The target is the flagellar biosynthesis repressor FlbT from Hyphomicrobiales.

Target sequence: MNISLRRGEKLYLNGAVLRVDRKVCIELLNDVTFLLENHVMQAQDATTPLRQLYFVIQLMLMSPNDAASSMEMCRSMLVSLNEAFTDPRVIKGLALVTKHIDDKRMFDALKAVRTLYSYEQEIMNPSPAQNNGRAA

Starting binder: NKKLVEVIIKLGAEFLKLLFKLLAEDEEIEDSEELIKIAEEAFNNPSEFASKAVEKVKDPEIKKLFEEIRKKLEKELDDFKKKFQ

Predicted starting complex, target first:
Amino acid sequence: MNISLRRGEKLYLNGAVLRVDRKVCIELLNDVTFLLENHVMQAQDATTPLRQLYFVIQLMLMSPNDAASSMEMCRSMLVSLNEAFTDPRVIKGLALVTKHIDDKRMFDALKAVRTLYSYEQEIMNPSPAQNNGRAA
Amino acid sequence: NKKLVEVIIKLGAEFLKLLFKLLAEDEEIEDSEELIKIAEEAFNNPSEFASKAVEKVKDPEIKKLFEEIRKKLEKELDDFKKKFQ
Repeated sequence: MNISLRRGEKLYLNGAVLRVDRKVCIELLNDVTFLLENHVMQAQDATTPLRQLYFVIQLMLMSPNDAASSMEMCRSMLVSLNEAFTDPRVIKGLALVTKHIDDKRMFDALKAVRTLYSYEQEIMNPSPAQNNGRAA
Repeated sequence: NKKLVEVIIKLGAEFLKLLFKLLAEDEEIEDSEELIKIAEEAFNNPSEFASKAVEKVKDPEIKKLFEEIRKKLEKELDDFKKKFQ
């Protein structure tokens, strides 16, 4: 798998953070979990419960030293979200997120959370939707 | 839906407390214990907490970020409340 990075872009790879000083192409020779900088949720954009959940899961991936406290917060948030949302699509998705967290598959958990943004928007804004949600 | 609104407020307040702890660990807030205490006291009133926290932050970039997060959370909550009226 080939990853193209522009000058100054970051790549998060198995707890390491890399920054490149020029445009490069990196070939991953085996299967690894990674997070590109453009998939990083910024704190100012974590404005809904599910985006806040994304941010906490992302913190476990990006800051391994804080992983235990972030995990505790993540599990507490999942309990509250499961109590708050009644939409079956959201409940099913939160169960999948929980499974990925239990399996230590944080990247898959982030992807699963992202799929729920459109449902959250429909619930919080029941007027006709303009478009589906965008990536984190 | 009263339960969803209550959870949105709770999670928003807890998320603000998390961001505040992360900013305090990054350093320039001398009174981090005081700010955490203010966050706990303001749990039921996010706008009052945000006002007190902004006054204690010295770094202009961190202050701006905290203000932006607060405004977005308050707007989201306000928009949600209107849908139950």

Every structure and binding effect described here is predicted by computation, not measured.

The first mutant combines L4A, V7A and L22F on the binder's first helix. L4 rests against target A84 and F85, V7 against target S80 and A84, and L22 against target L59. The result is a large predicted loss, with no reliable binding pose. The two alanines may strip away nonpolar surface while the phenylalanine crowds its site, but their effects cannot be separated.

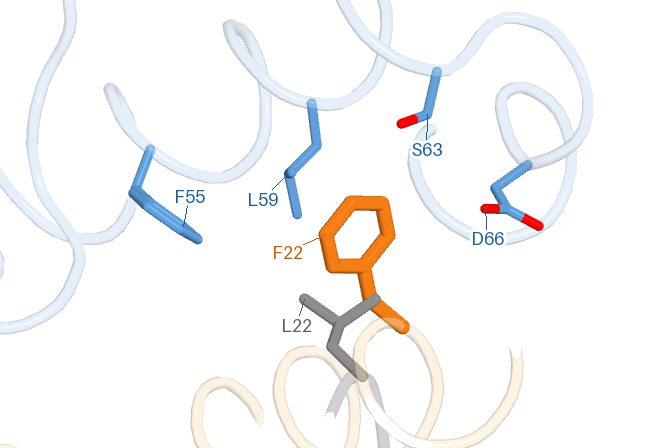
L22F near target F55, L59, S63 and D66, with the old side chain in gray, the new one in orange and target residues in blue. In every panel, a dashed line is a polar contact in that particular model; only those that persist from model to model count as bonds in the text.

Next come L4V, L11I and K83A. L4 touches target A84 and F85, L11 lies on target M77 and L81, and K83, in the third helix, hydrogen-bonds to target N125. This mutant underperforms in silico, and its placement is uncertain. Valine and isoleucine branch close to the backbone and may fit less well than leucine, while alanine cannot make lysine's hydrogen bond.

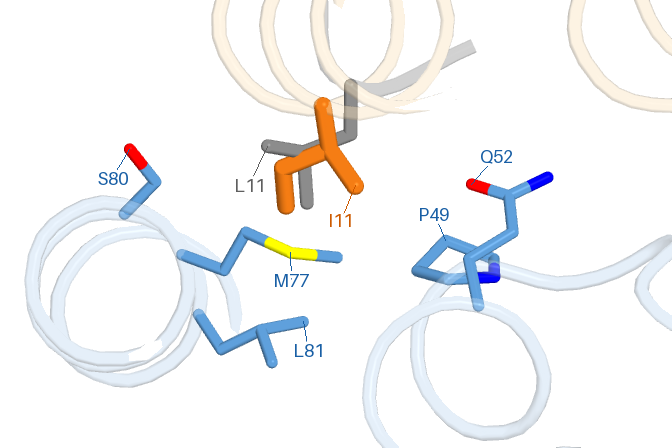
L11I among target P49, Q52, M77, S80 and L81.

V7I and K72H alter the valine on target S80 and A84 and a lysine that bonds to the backbone of target Q44, forms a salt bridge with target D45 and leans on target T47. The modelled interface deteriorates, leaving no dependable pose. Histidine is shorter than lysine and mostly uncharged, so it may give up those polar links, though the isoleucine could also contribute.

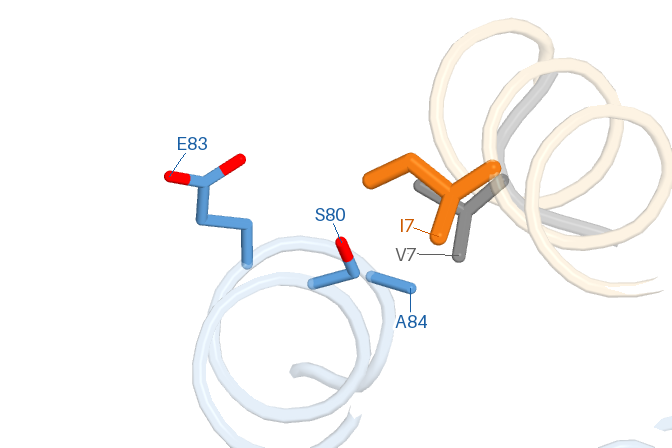
V7I beside target S80, E83 and A84.

E14I and L18Q sit a helical turn apart. E14 only grazes target M73, whereas L18 nestles against target L59 and M73. The predicted loss is large, and the binder finds no clear position. A polar glutamine against leucine and methionine is a plausible cause, although it is not tested alone.

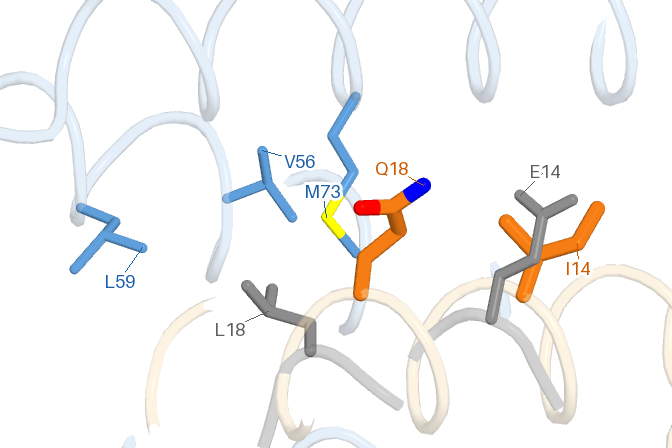
L18Q and E14I with target V56, L59 and M73.

L11F changes only the leucine lying on target M77 and L81. The mutant outperforms the starting binder in silico and becomes the best design so far. The phenylalanine keeps those contacts and also reaches target P49 and S80, while binder K3 picks up target A84 and binder V7 picks up target P49. The broad ring seems to fill a mostly nonpolar hollow more fully than leucine does.

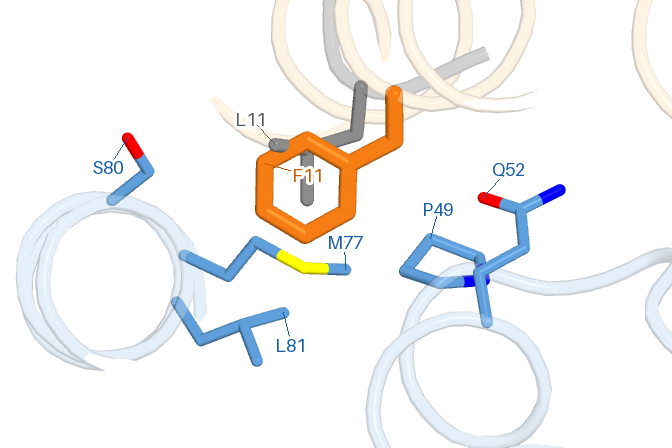
L11F surrounded by target P49, Q52, M77, S80 and L81.

With F11 in place, E14I is paired with I69D. E14 is at the fringe of target M73, and I69, in the third helix, sits against target A43 and Q44. The modelled interface deteriorates sharply, and no trustworthy pose emerges. Burying an aspartate where an isoleucine was could be costly, but E14I has now appeared in two large losses and may share the blame.

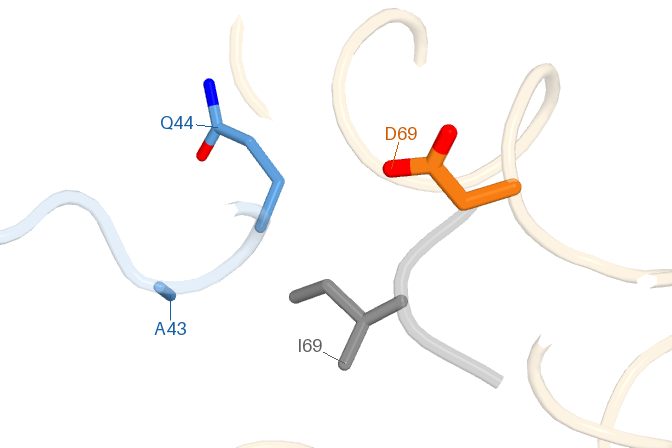
I69D near target A43 and Q44, with the mutant laid onto the earlier design's pose.

L22W replaces the leucine touching target L59. On its own it brings a large predicted loss, with no convincing placement of the binder. Tryptophan is probably too bulky for this spot. The earlier mutant containing L22F fits the same reading, that there is little room here for an aromatic ring.

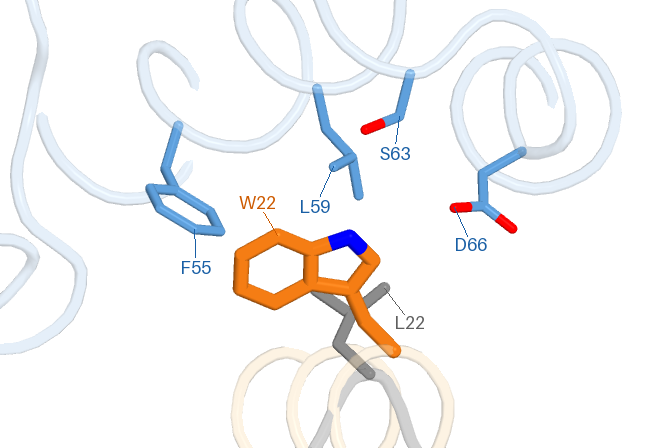
L22W beside target F55, L59, S63 and D66.

The next substitutions are F15T and L73I. F15 spreads across target A43, A46, Q52 and F55, and binder L73 touches target T47. The mutant falls far behind the best design so far in silico, and its pose is unresolved. Threonine cannot cover the area of a ring and is a poor helix former, which makes it the likelier cause, though not a proven one.

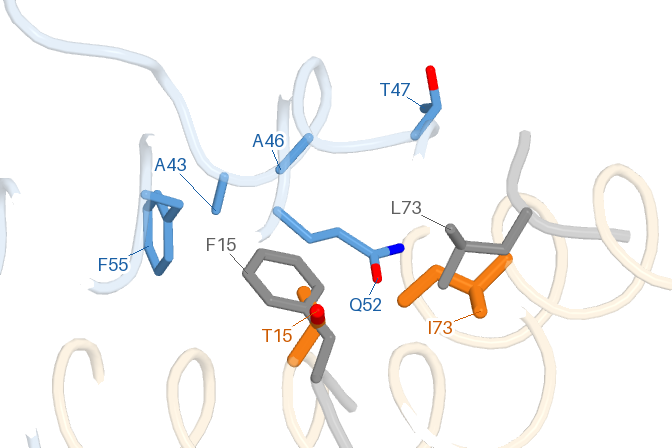
F15T and L73I with target A43, A46, T47, Q52 and F55.

L4N, E25Y and K72Y arrive together. L4 contacts target F85, E25 lies near the similarly charged target D66, and K72 engages target Q44, D45 and T47. A large predicted loss follows, without a reliable pose. Any relief of repulsion at position 25 may be outweighed by making position 4 polar and removing the lysine's salt bridge.

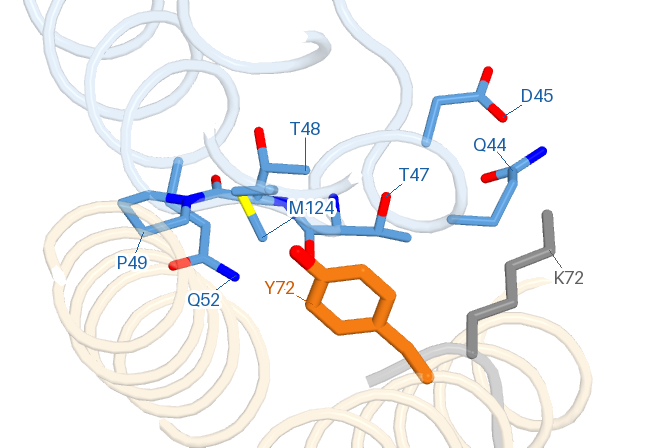
K72Y near target Q44, D45, T47 and Q52, with the mutant laid onto the earlier design's pose.

K3F and I69L change a lysine resting on target A84 and the isoleucine on target A43 and Q44. The modelled interface deteriorates badly, and the binder's position becomes uncertain. No contacts are available to explain it. K3 formed a salt bridge with target E83 in the starting design, so a positive charge may suit that edge better than a ring.

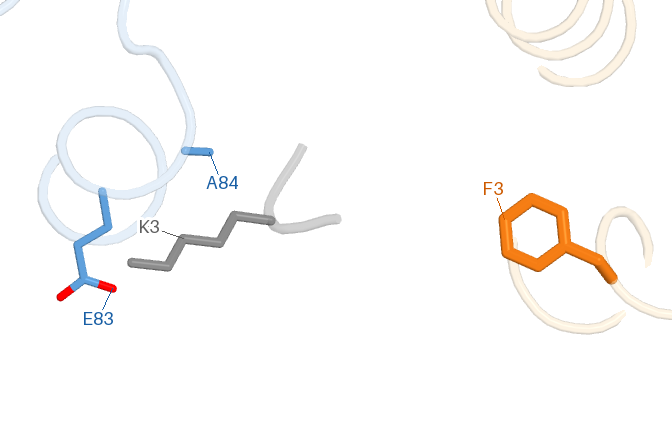
K3F beside target E83 and A84, with the mutant laid onto the earlier design's pose.

Another mutant combines E14K with two substitutions in the second helix, E41D and P46N. E14 brushes target M73, while E41 and P46 have no lasting contact with the target. The predicted gain is large, and all three are carried into the new best design so far.

The binder shifts its pose. Its new N46 hydrogen-bonds to target Q52 and the backbone of target A46, binder N45 bonds to the backbone of target Q44, binder F49 settles on target T47, and binder L4 reaches target M124. Binder I69 leaves target A43 and Q44, and binder V7 leaves target S80. K14 only skims target M73 and S76, as D41 does target Q44. Trading proline for a side chain that can donate and accept hydrogen bonds may help bring the second helix onto the target, but no substitution here is isolated.

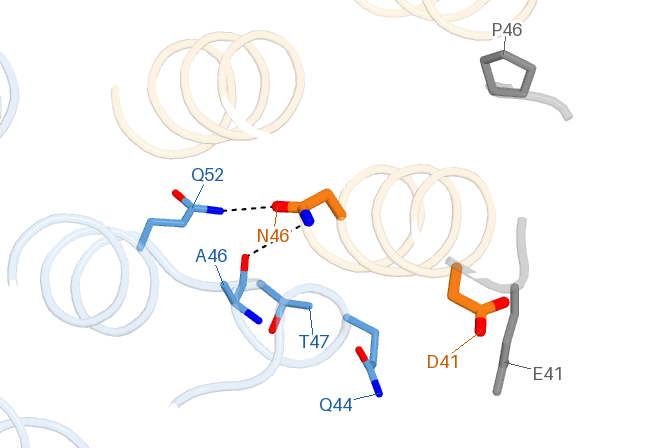
P46N and E41D near target Q44, A46, T47 and Q52, with the old binder laid onto the new pose.

L18P, A42V and F49I are tried on this new arrangement. L18 contacts target L59 and M73, A42 lightly touches target A43 and Q44, and F49 covers target T47, T48 and M124. The mutant underperforms by a wide margin in silico. V42 sits more firmly on its neighbors, but P18 keeps only target M73 and I49 only target T47, and binder N46 loses its bond to the target backbone. Proline is the leading suspect, since it tends to distort a helix, here one central to the interface.

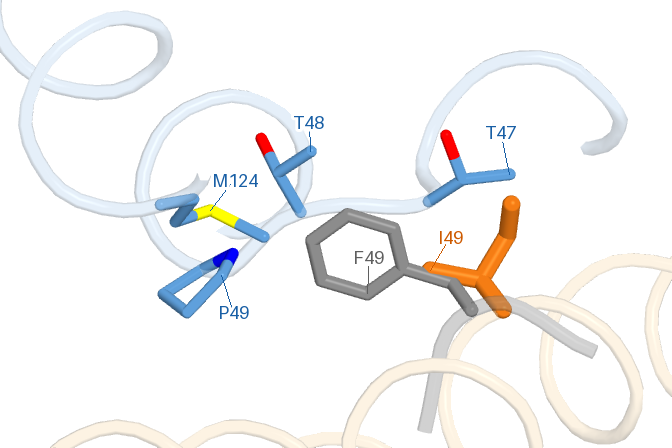
F49I with target T47, T48, P49 and M124.

G12F puts a ring in place of a glycine that scarcely meets target Q52. The predicted binding is about the same, so the substitution is not kept. F12 makes no more of that contact than glycine did. Binder K10 and K14 gain hydrogen bonds to target S80 and S76, respectively, while binder F15 loses target A43. Added bulk apparently achieves little when it has nothing to rest against.

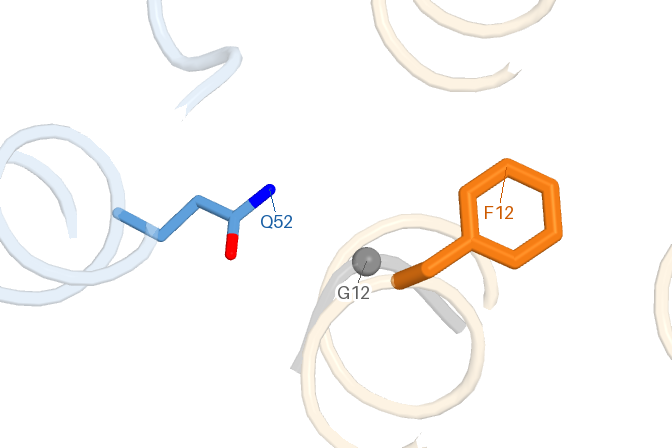
G12F next to target Q52.

N45T replaces the asparagine bonded to the backbone of target Q44. The modelled interface holds level, and N45 stays. The threonine gives up that bond and leans on target T47, while binder K14 moves closer to target M73. The new packing may offset the lost bond.

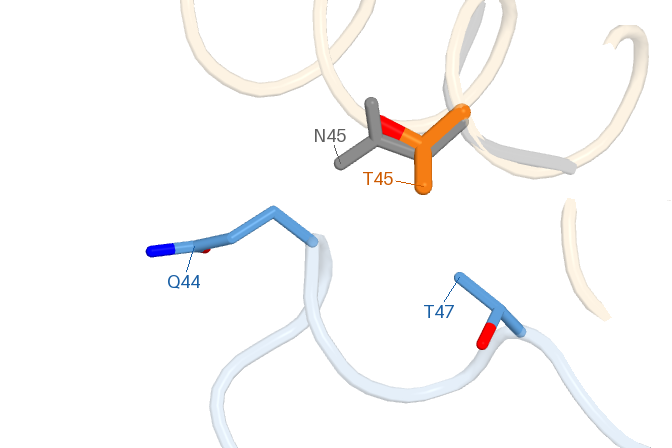
N45T with target Q44 and T47.

F15H exchanges the ring lying across target A43, A46, Q52 and F55. There is no clear predicted gain or loss, and F15 is retained. Histidine preserves all those contacts and adds a hydrogen bond to the backbone of target A43. Set beside the mutant containing F15T, this suggests that a flat ring matters more here than a purely nonpolar side chain.

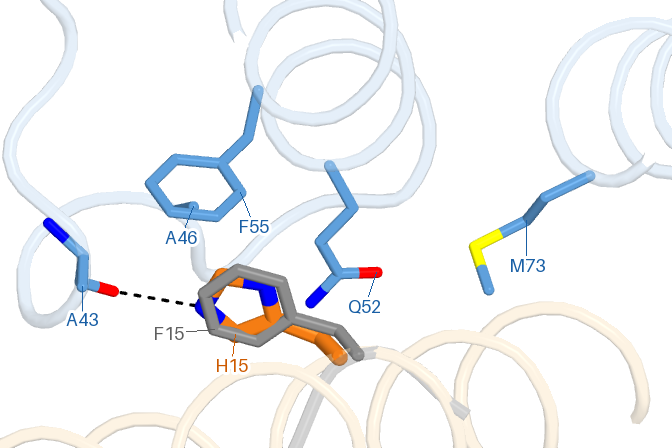
F15H among target A43, A46, Q52, F55 and M73.

F11L, N46S and F49V shrink three side chains. F11 contacts target P49, M77, S80 and L81, N46 bonds to target A46 and Q52, and F49 covers target T47, T48 and M124. The mutant performs about as well in silico as the best design so far, and is not adopted. L11 loses target S80, S46 makes only glancing contacts, and V49 keeps just target T47. The thinner contacts do not explain the even result, which suggests that none of the three original residues is indispensable in this pose.

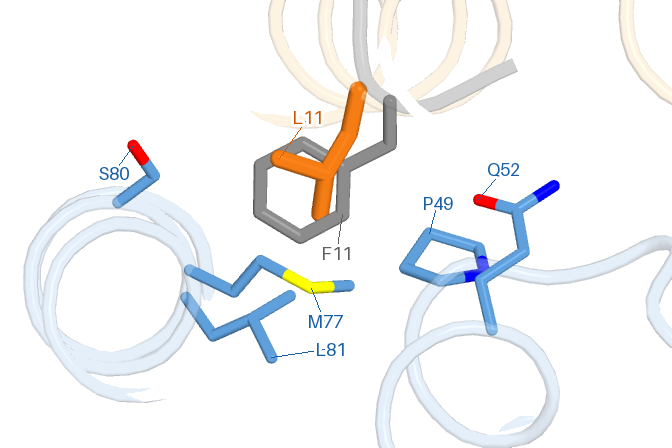
F11L amid target P49, Q52, M77, S80 and L81.

E28I and D41Q each remove a negative charge. E28, in a binder loop, grazes target K10, and D41 grazes target Q44. The modelled interface improves, making this the best design so far. I28 lightly touches target K10 and V17, and Q41 remains at the edge of target Q44. Such faint contacts do not account for the gain, though a little more nonpolar surface or less negative charge might help.

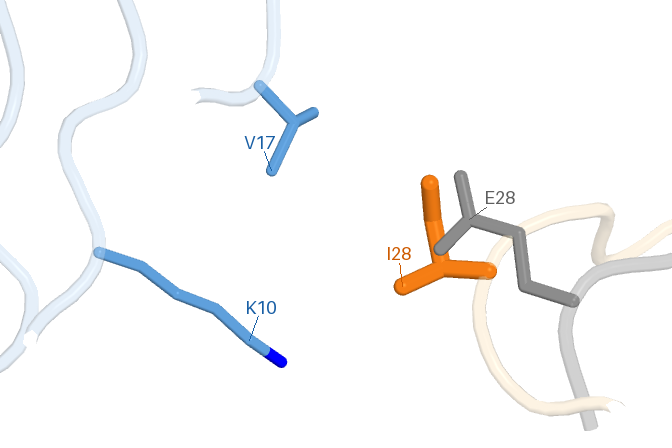
E28I near target K10 and V17.

N1M, N46A and K56T are then introduced. N1 just reaches target A84, N46 bonds to target A46 and Q52, and K56, in the second helix, bonds to target N125 and the backbone of target M124. The outcome is a predicted loss. M1 finds target I123, but the new alanine makes no hydrogen bonds and T56 has no consistent target contact. Since the mutant containing N46S lost that position's bonds without a predicted cost, the cause may be losing K56, or both polar anchors at once.

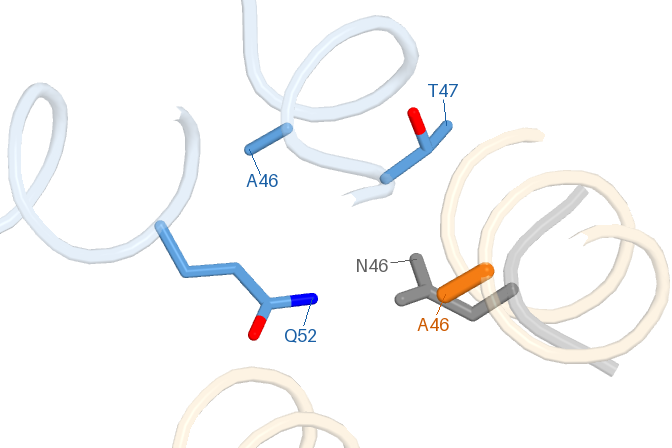
N46A beside target A46, T47 and Q52.

The best design overall carries L11F, E14K, E28I, E41Q (by way of E41D) and P46N. It far outperforms the starting binder in silico, and its interface is predicted with confidence.

Final binder: NKKLVEVIIKFGAKFLKLLFKLLAEDEIIEDSEELIKIAEQAFNNNSEFASKAVEKVKDPEIKKLFEEIRKKLEKELDDFKKKFQ

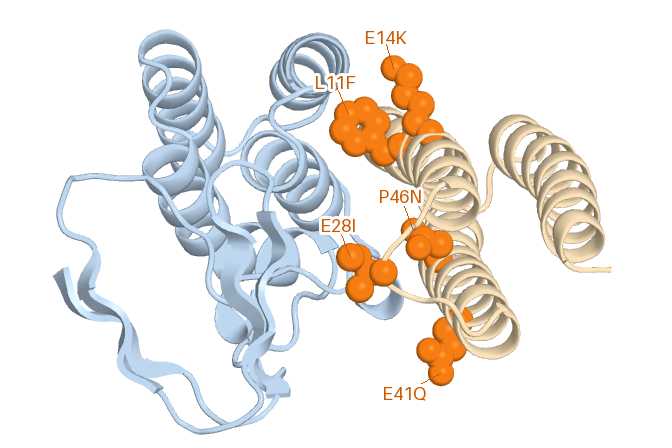
The whole final complex, with the target in pale blue, the binder in pale orange and side chains that differ from the start as orange spheres.

For FlbT, the predictions favor an unbroken binder helix with a largely nonpolar face. Binder L4, V7 and I8 cover the patch formed by target P49, A84, F85 and M124. Position 11 suits phenylalanine against target P49, M77, S80 and L81, although leucine is tolerated in the later pose. Position 15 suits a flat ring, phenylalanine or histidine, across target A43, A46, Q52 and F55. Leucines at 18, 19 and 22 complete the face, on target A43, F55, L59 and M73.

On the second helix, the predictions favor hydrogen-bonding side chains around a nonpolar contact. Binder N46 engages target A46 and Q52, binder K56 engages target M124 and N125, and binder F49 lies on target T47, T48 and M124. Position 45 accepts asparagine or threonine, and smaller residues at 46 and 49 can be tolerated. At the margins, K14, I28 and Q41 accompany predicted gains, though none is tested alone.

The clearest thing to avoid is tryptophan at position 22. Mutants with proline or glutamine at 18, threonine at 15, isoleucine at 14, a smaller or polar residue at 4, or threonine at 56 also fare worse in the predictions, but each includes other substitutions, so these are less certain cautions.